A tryptophan at the very end of the chain marks one edge of the binding site on this fimbrial protein from Stenotrophomonas, a site otherwise formed largely of strands. The starting design is a 79-residue minibinder. Every statement about its binding rests on a prediction, and the structures, like the outcomes, are computed rather than measured.

Target sequence: MPTPGSTAKEKPVAVRLSCGTDAPRAQITLTDAGDPTNSGSQLTPTADSDAKGVRVQLLQAGSEVNFGRIWDFEPGVGGTHDIAFTARYIRTSEALVPGLIKGEAVLNVDYW

Starting binder: SDDENNLMIIEVDLPEPGPGEEIEATITVDPNNPKVKVKIKLKKPGKIVLTVTPPKLTKKQRLKIKVKIRFRSKQYLNL

Computed backbone of the complex, before any changes:
Amino acid sequence: MPTPGSTAKEKPVAVRLSCGTDAPRAQITLTDAGDPTNSGSQLTPTADSDAKGVRVQLLQAGSEVNFGRIWDFEPGVGGTHDIAFTARYIRTSEALVPGLIKGEAVLNVDYW
Amino acid sequence: SDDENNLMIIEVDLPEPGPGEEIEATITVDPNNPKVKVKIKLKKPGKIVLTVTPPKLTKKQRLKIKVKIRFRSKQYLNL
Repeated sequence: MPTPGSTAKEKPVAVRLSCGTDAPRAQITLTDAGDPTNSGSQLTPTADSDAKGVRVQLLQAGSEVNFGRIWDFEPGVGGTHDIAFTARYIRTSEALVPGLIKGEAVLNVDYW
Repeated sequence: SDDENNLMIIEVDLPEPGPGEEIEATITVDPNNPKVKVKIKLKKPGKIVLTVTPPKLTKKQRLKIKVKIRFRSKQYLNL
């Protein structure tokens, strides 16, 4: 991956929410644990990461995610909701430094 | 049963890691309501099933669940 923007090793991450007919309200948010202010799609390397030039990126339905965006599910709506993510490595514009690549994403579910 | 109609099930399927990779999940539940039951089941490697058994909650009684997914790999120069 020598060119910024190049990607590799896509892997699926499936999240499925199944609710009964009396299901309560839920709000789901995907966030970057390394930087809570990040609203993009590339995970901030954790403090113990030492690689540069490559990050983990998340997609939903082929489009880059927006960390912090809320999926909202209203009370009384039952059924199965699939939220399919793709994780991949992406080459950034930083110079490559070999080492540990580590990114952490948090799926936040607020349930009421 | 009535419990099935009041359930929320969250399933997280993690991919198989490639060579030199690790994919881990850590689950944190922060309930403020003793009437809410959360069961966590690992059905097989990489598949996490959370079953949340509430009645309806208010915003003051809400349950917060965090699923932290960690992607880890050693970088090679020719990634």

The binder's first strand pairs, backbone to backbone, with target Ala14 to Ser18, and its fifth with target Gly99 to Tyr111. Each variant mutates the working design, the best binder so far.

The first variant, I65K/F71M, alters the fifth strand, where Ile65 pairs with target Val109 and Phe71 sits among target Val13, Leu43, Val56, Leu58 and Ala87. Predicted affinity decreases sharply, and no reliable binding pose emerges. Methionine may fill this hydrophobic pocket poorly, or lysine may bring charge into nonpolar surroundings.

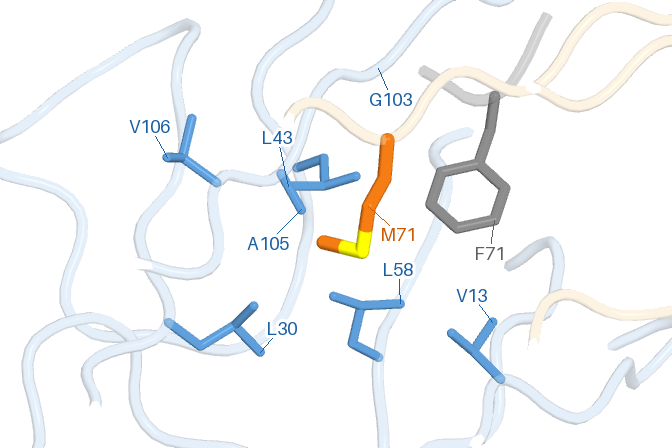
F71M, overlaid on the earlier pose near target Val13, Leu43 and Leu58, with the old side chain gray, the new one orange and target residues blue. In every panel, a dashed line is a polar contact in that particular model; the description keeps to bonds found in a majority of the models.

In V12F/R62M, the original valine grazes target Ala14, while the arginine forms a salt bridge with target Asp110 and lies against Trp112. The variant comes out behind in the prediction. Phe12 reaches target Val15 and Leu107, and Met62 retains only the tryptophan contact. Binder Ile10 loses target Val109, so the added ring may disturb neighboring packing.

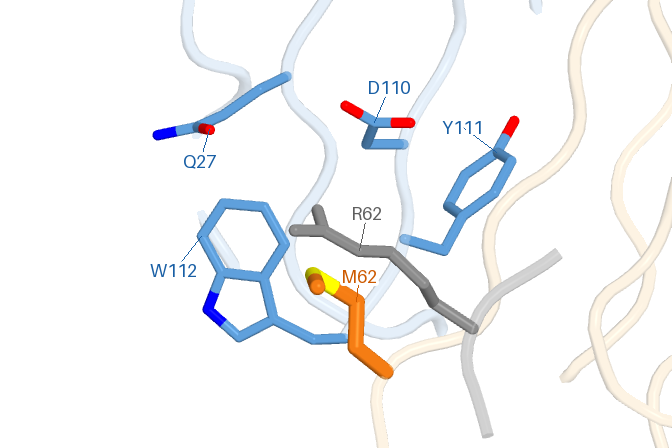
R62M beside target Asp110, Tyr111 and Trp112.

I10E/K59Y/L63V replaces Ile10, which rests on target Leu17 and Val109, Lys59, on target Trp112, and Leu63, on target Tyr111. This is expected to be a much weaker binder, and its placement is uncertain. A carboxylate between hydrophobic side chains is a plausible cause, though the other mutations may contribute.

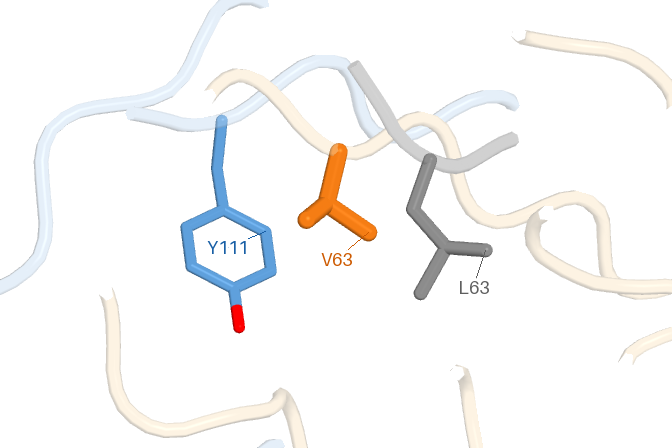
L63V beside target Tyr111.

E11Y/T58Y/R62L changes Glu11, paired with target Arg16, Thr58, which brushes target Trp112, and the salt-bridging Arg62. Together they are expected to reduce affinity. Tyr11 preserves the old contacts, Tyr58 finds no steady partner, and Leu62 meets target Asp110 without balancing its charge. Binder Leu63 and Ile65 lose their backbone bonds to the target, suggesting that the strand pairing frays.

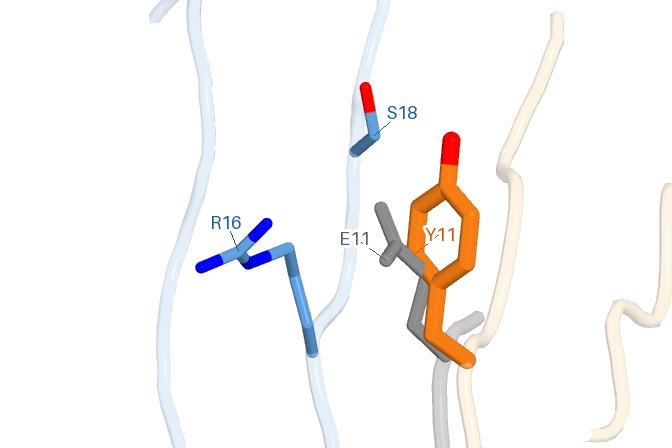
E11Y with target Arg16 and Ser18.

Glu11 and Leu63, which lie against target Arg16 and Tyr111, change again in E11G/L63E/K66E, along with Lys66, which covers target Val106. The variant falls far behind in the prediction, without a dependable pose. Glycine may loosen the first strand, while the glutamates add negative charge along a target strand already bearing Glu104 and Asp110.

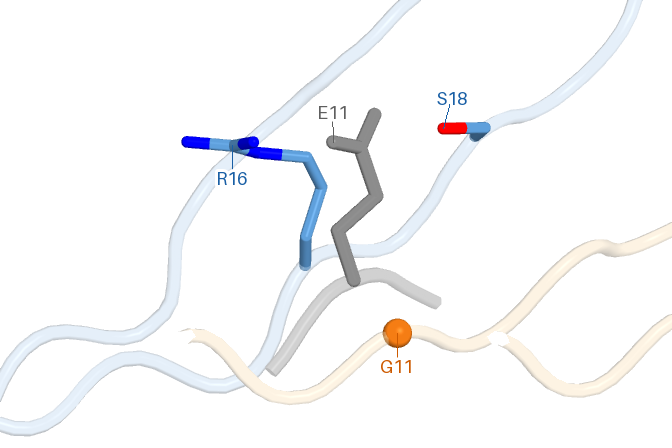
E11G with target Arg16 and Ser18.

S1G/V67I combines a terminal serine that has no steady target contact with a valine whose backbone pairs with target Leu107. Predicted affinity increases, and both mutations enter the working design. Ile67 keeps the pairing and adds side-chain contact with that leucine, although binder Gln75 loosens from target Gly99 and Ile101. The extra carbon plausibly improves packing while retaining a strand-favoring branched shape, but it is not tested apart from S1G.

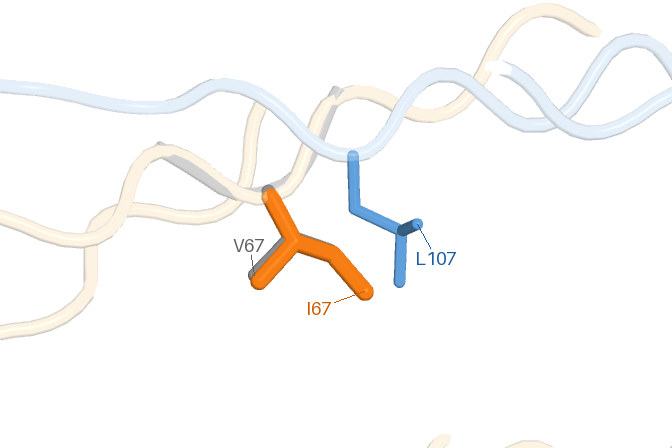
V67I beside target Leu107.

P15S/I67V restores the valine opposite target Leu107 and replaces a loop proline nestled against target Lys11, Pro12 and Val13. A much weaker binder is expected. Val67 loses the side-chain contact, and Ser15 holds only target Pro12, with a hydrogen bond to its backbone. Because the loss exceeds the preceding gain, the proline's broader packing or rigidity probably matters.

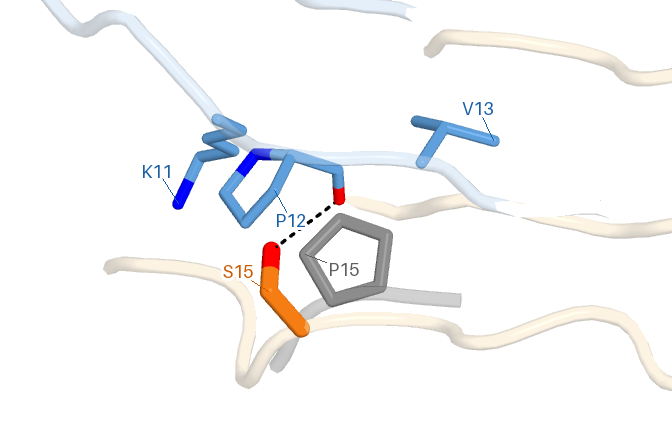
P15S with target Lys11, Pro12 and Val13.

D3Y/P15M/E21Y alters the same proline, the noncontacting Asp3, and Glu21, which forms a salt bridge with target Lys11 and a hydrogen bond with target Tyr89. Predicted affinity decreases. The binder shifts, bringing Met15 onto target Tyr89 and leaving both new tyrosines without steady partners. Binder Leu7 and Met8 also lose contacts, so the original proline and glutamate may help set the alignment.

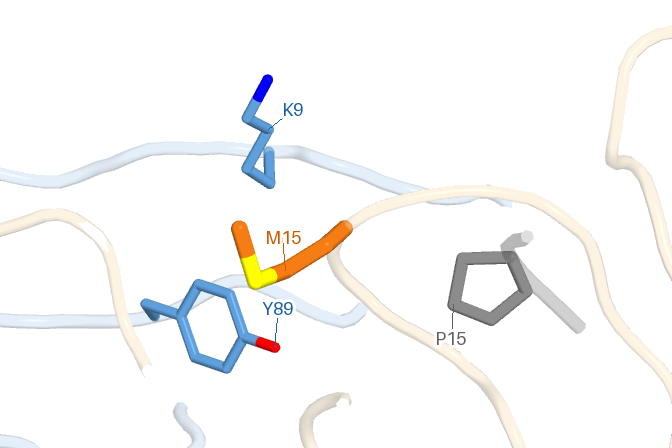
P15M near target Lys9 and Tyr89, with the old binder overlaid on the new pose.

In the working design, Lys64 and Arg70 form salt bridges with target Asp110 and Glu104, respectively. Replacing them through K64I/R70H is expected to reduce affinity. Ile64 has no lasting contact, His70 rests on target Lys102, and binder Lys68 also loses its bridge to target Glu104. Poorer charge complementarity is a reasonable explanation.

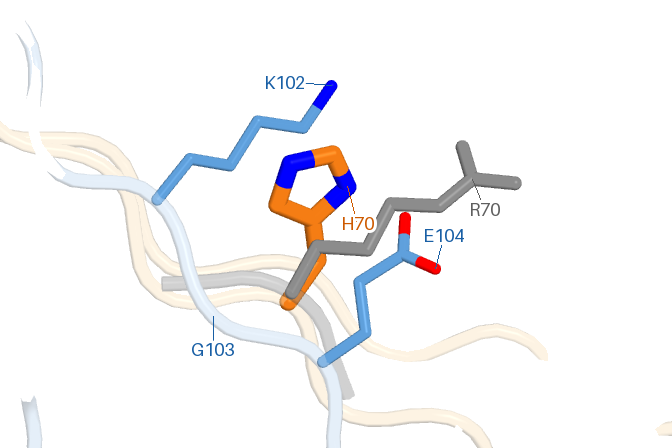
R70H with target Lys102, Gly103 and Glu104.

I65R/L77A changes Ile65, paired with target Val109, and Leu77, now lying against target Lys9 and Tyr89. It comes out far behind in the prediction, with no convincing pose. Arginine may be unsuitable within the paired strand, and alanine offers much less packing surface than leucine.

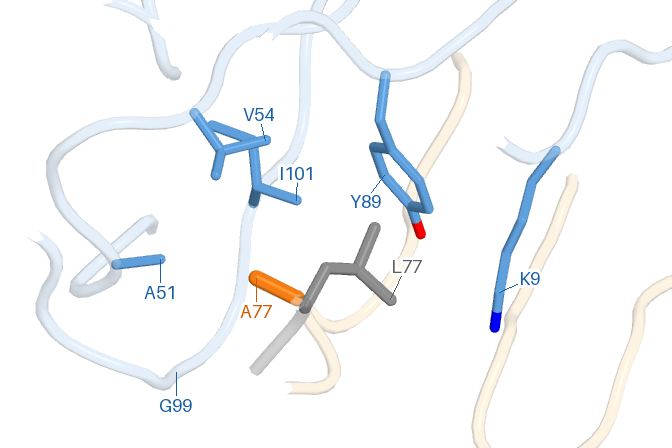
L77A near target Lys9, Val54 and Tyr89.

With R62I/L79Y, the residues replaced are an arginine against target Trp112 and the terminal leucine against target Val54. The result is expected to be a weaker binder. Ile62 contacts target Asp110 instead, and Tyr79 only skims target Met1 and Lys9. Both positions appear to trade nonpolar packing for less useful contacts.

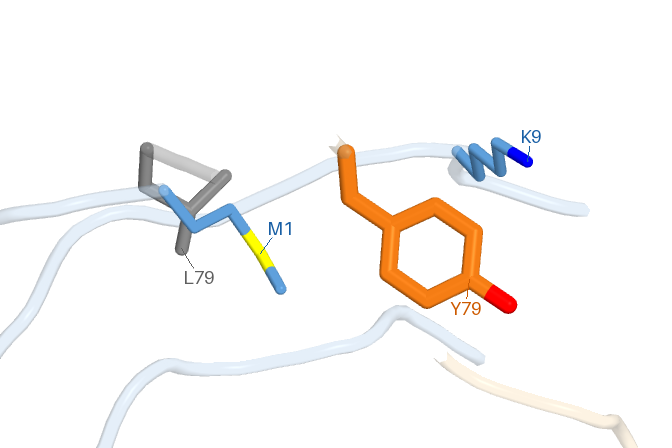
L79Y near target Met1 and Lys9, with the old binder overlaid on the new pose.

G18K/F71Y mutates a glycine at the fringe of target Lys11 and the phenylalanine in the hydrophobic pocket. Predicted affinity decreases steeply. Lys18 puts like charges together, while Tyr71 lies on target Tyr89 and pairs with target Ile101 instead of Gly103. This slip suggests that the pocket accommodates a hydroxyl poorly, though repulsion may add to the loss.

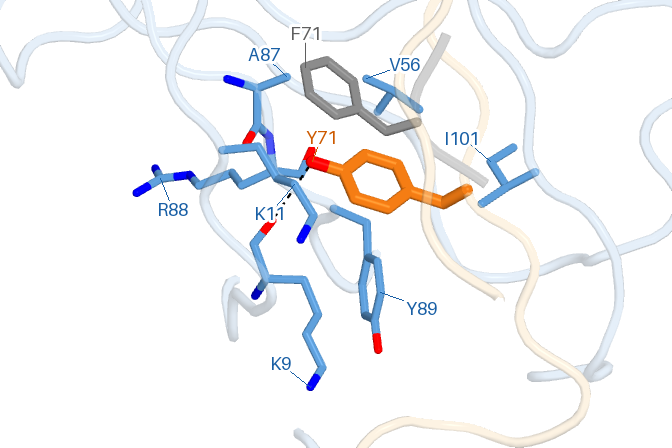
F71Y near target Val56, Tyr89 and Ile101, with the old binder overlaid on the new pose.

L14Q/K68N/S73D involves Leu14, lightly touching target Pro12 and Val13; Lys68, bridging to target Glu104 and covering Val106; and Ser73, paired with target Ile101 beside Tyr89. The combination is expected to reduce affinity greatly, and the binder cannot be placed reliably. Asparagine cannot form the salt bridge, and both it and aspartate generally favor strands poorly, which may undermine the pairing.

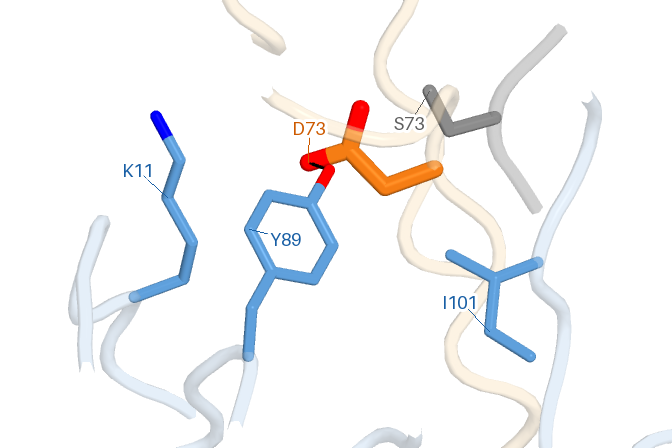
S73D with target Lys11, Tyr89 and Ile101.

In P17F/I23L/I65L, the original Pro17 grazes target Lys11, Ile23 rests against that lysine, and Ile65 pairs with target Val109. The prediction puts this variant far behind and gives no trustworthy pose. The contacts do not readily explain so large a loss, although proline's rigidity and isoleucine's branching may support the binder's fold.

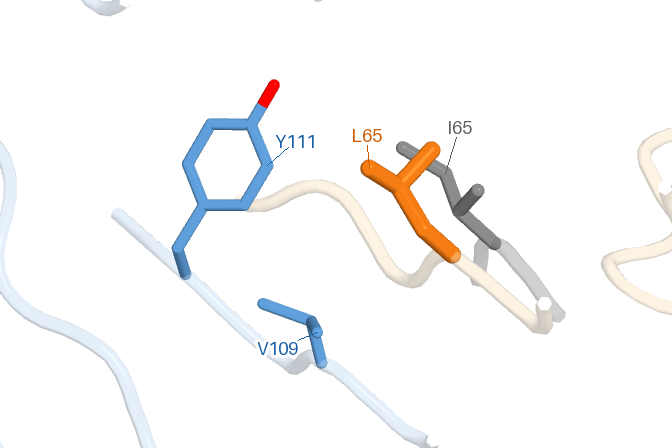
I65L with target Val109 and Tyr111.

L57A/I67E replaces Leu57, currently without a steady target partner, and the isoleucine against target Leu107. A far weaker binder is expected, with no well-defined placement. The likelier cause is glutamate, whose charge would be costly to bury against a leucine.

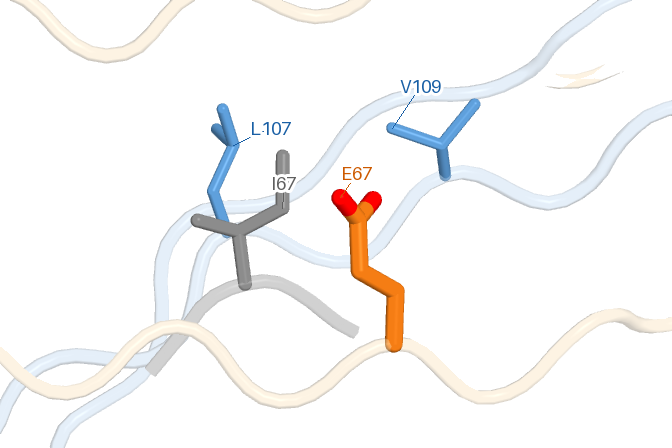
I67E near target Leu107 and Val109, overlaid on the earlier pose.

I9V/F71N/Q75M changes Ile9, paired with target Ser18, the pocket residue Phe71, and Gln75, loosely touching target Gly99 and Ile101. Predicted affinity drops markedly, and the pose is unresolved. Small, polar asparagine would probably leave the pocket underfilled, consistent with a preference for phenylalanine over both earlier replacements.

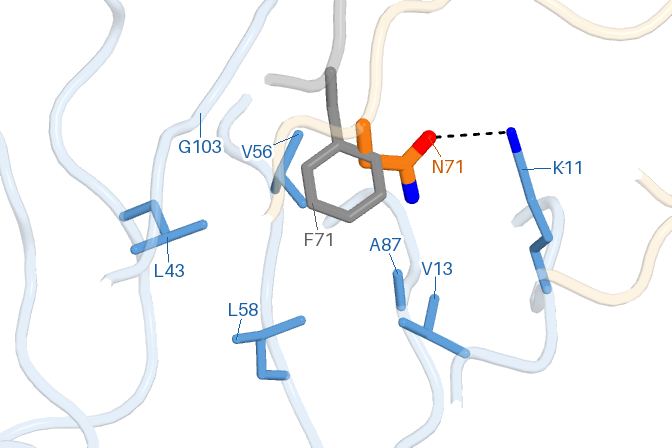
F71N among target Val13, Leu43, Val56, Leu58 and Ala87.

P31K/R62W/S73K alters the noncontacting Pro31, Arg62 against target Trp112, and Ser73 against target Tyr89. It is expected to enhance affinity greatly, and all three mutations join the working design. Lys31 makes no steady contact, Trp62 only brushes target Tyr111 and Trp112, and Lys73 retains the tyrosine contact and the pairing with target Ile101. Elsewhere, binder Met8 gains target Pro24, while binder Val52 leaves target Tyr111 and binder Arg70 loses its salt bridge. These contacts do not explain the size of the gain. Lysine's long chain may cover the tyrosine better, but no single mutation can be credited.

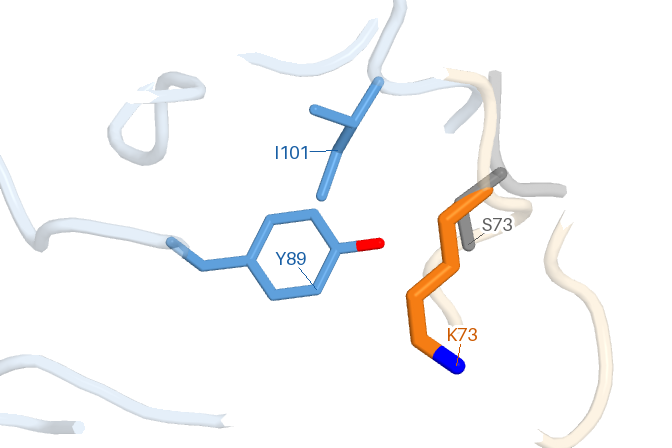
S73K with target Tyr89 and Ile101.

L7P/P54I/L57A changes three loop residues: Leu7 bonds to the backbone of target Gly20, Pro54 has no steady partner, and Leu57 now lies on target Trp112. The variant comes out behind in the prediction. Ile54 gains target Tyr111, but Ala57 loses the tryptophan and Pro7 merely grazes target Ser18 and Cys19. Proline lacks an amide hydrogen, which may account for the missing backbone bond.

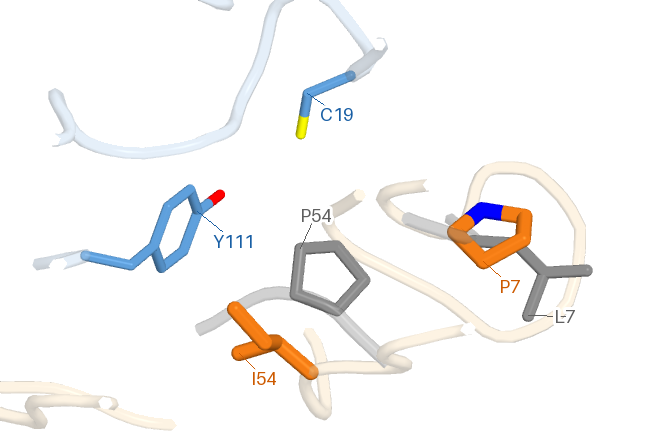
L7P and P54I with target Cys19 and Tyr111.

In E16D/K64M/I69W, Glu16 and Lys64 start with only glancing contacts, at target Lys11 and at target Val109 and Asp110, while Ile69 pairs with target Ala105. Predicted affinity decreases substantially. The binder moves, leaving Asp16 near target Tyr111, Met64 without a partner, and Trp69 against target Pro2, Arg91 and Leu96. The indole may be too bulky for the original strand arrangement.

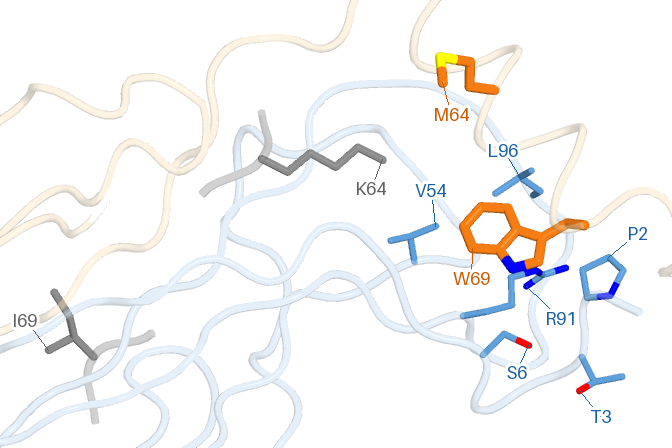
I69W and K64M, with target Pro2, Arg91 and Leu96 drawn and the old binder overlaid on the new pose.

The best design overall therefore carries S1G/P31K/R62W/V67I/S73K. It has a confidently modelled interface and is expected to be a much stronger binder than the starting design.

Final binder: GDDENNLMIIEVDLPEPGPGEEIEATITVDKNNPKVKVKIKLKKPGKIVLTVTPPKLTKKQWLKIKIKIRFRKKQYLNL

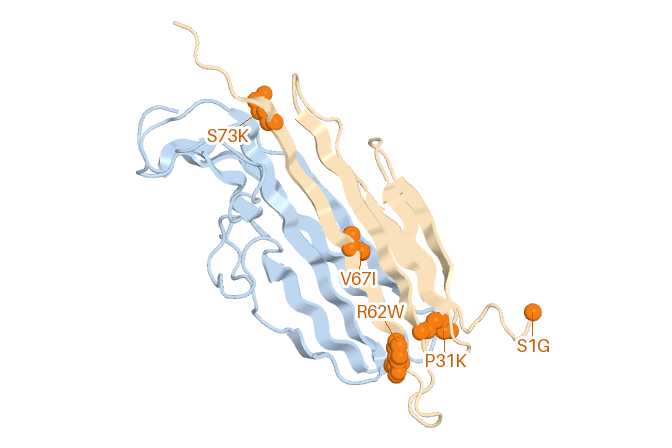
The final complex, with the target pale blue, the binder pale orange and side chains that differ from the start as orange spheres.

The predictions favor a binder that pairs with the target along two strands, through binder positions 9, 11 and 13 and the alternating positions from 63 to 75. On this framework they favor closely fitting hydrophobic side chains: Phe71 in the pocket, Ile67 against target Leu107, Leu63 and Met8 against target Tyr111, and isoleucine at 65 and 69. Around these, the preferred design keeps Pro15 against target Pro12 and Val13, Glu21 between target Lys11 and Tyr89, Lys73 on that tyrosine, and long basic side chains near target Glu104. Position 62 does not appear to need a salt bridge.

Since the mutations come in groups, these assignments remain inferences. With that reservation, the predictions argue against charge at binder positions 10, 63, 65 and 67, a bulky ring at 69, proline at 7, and replacement of Phe71, even by tyrosine.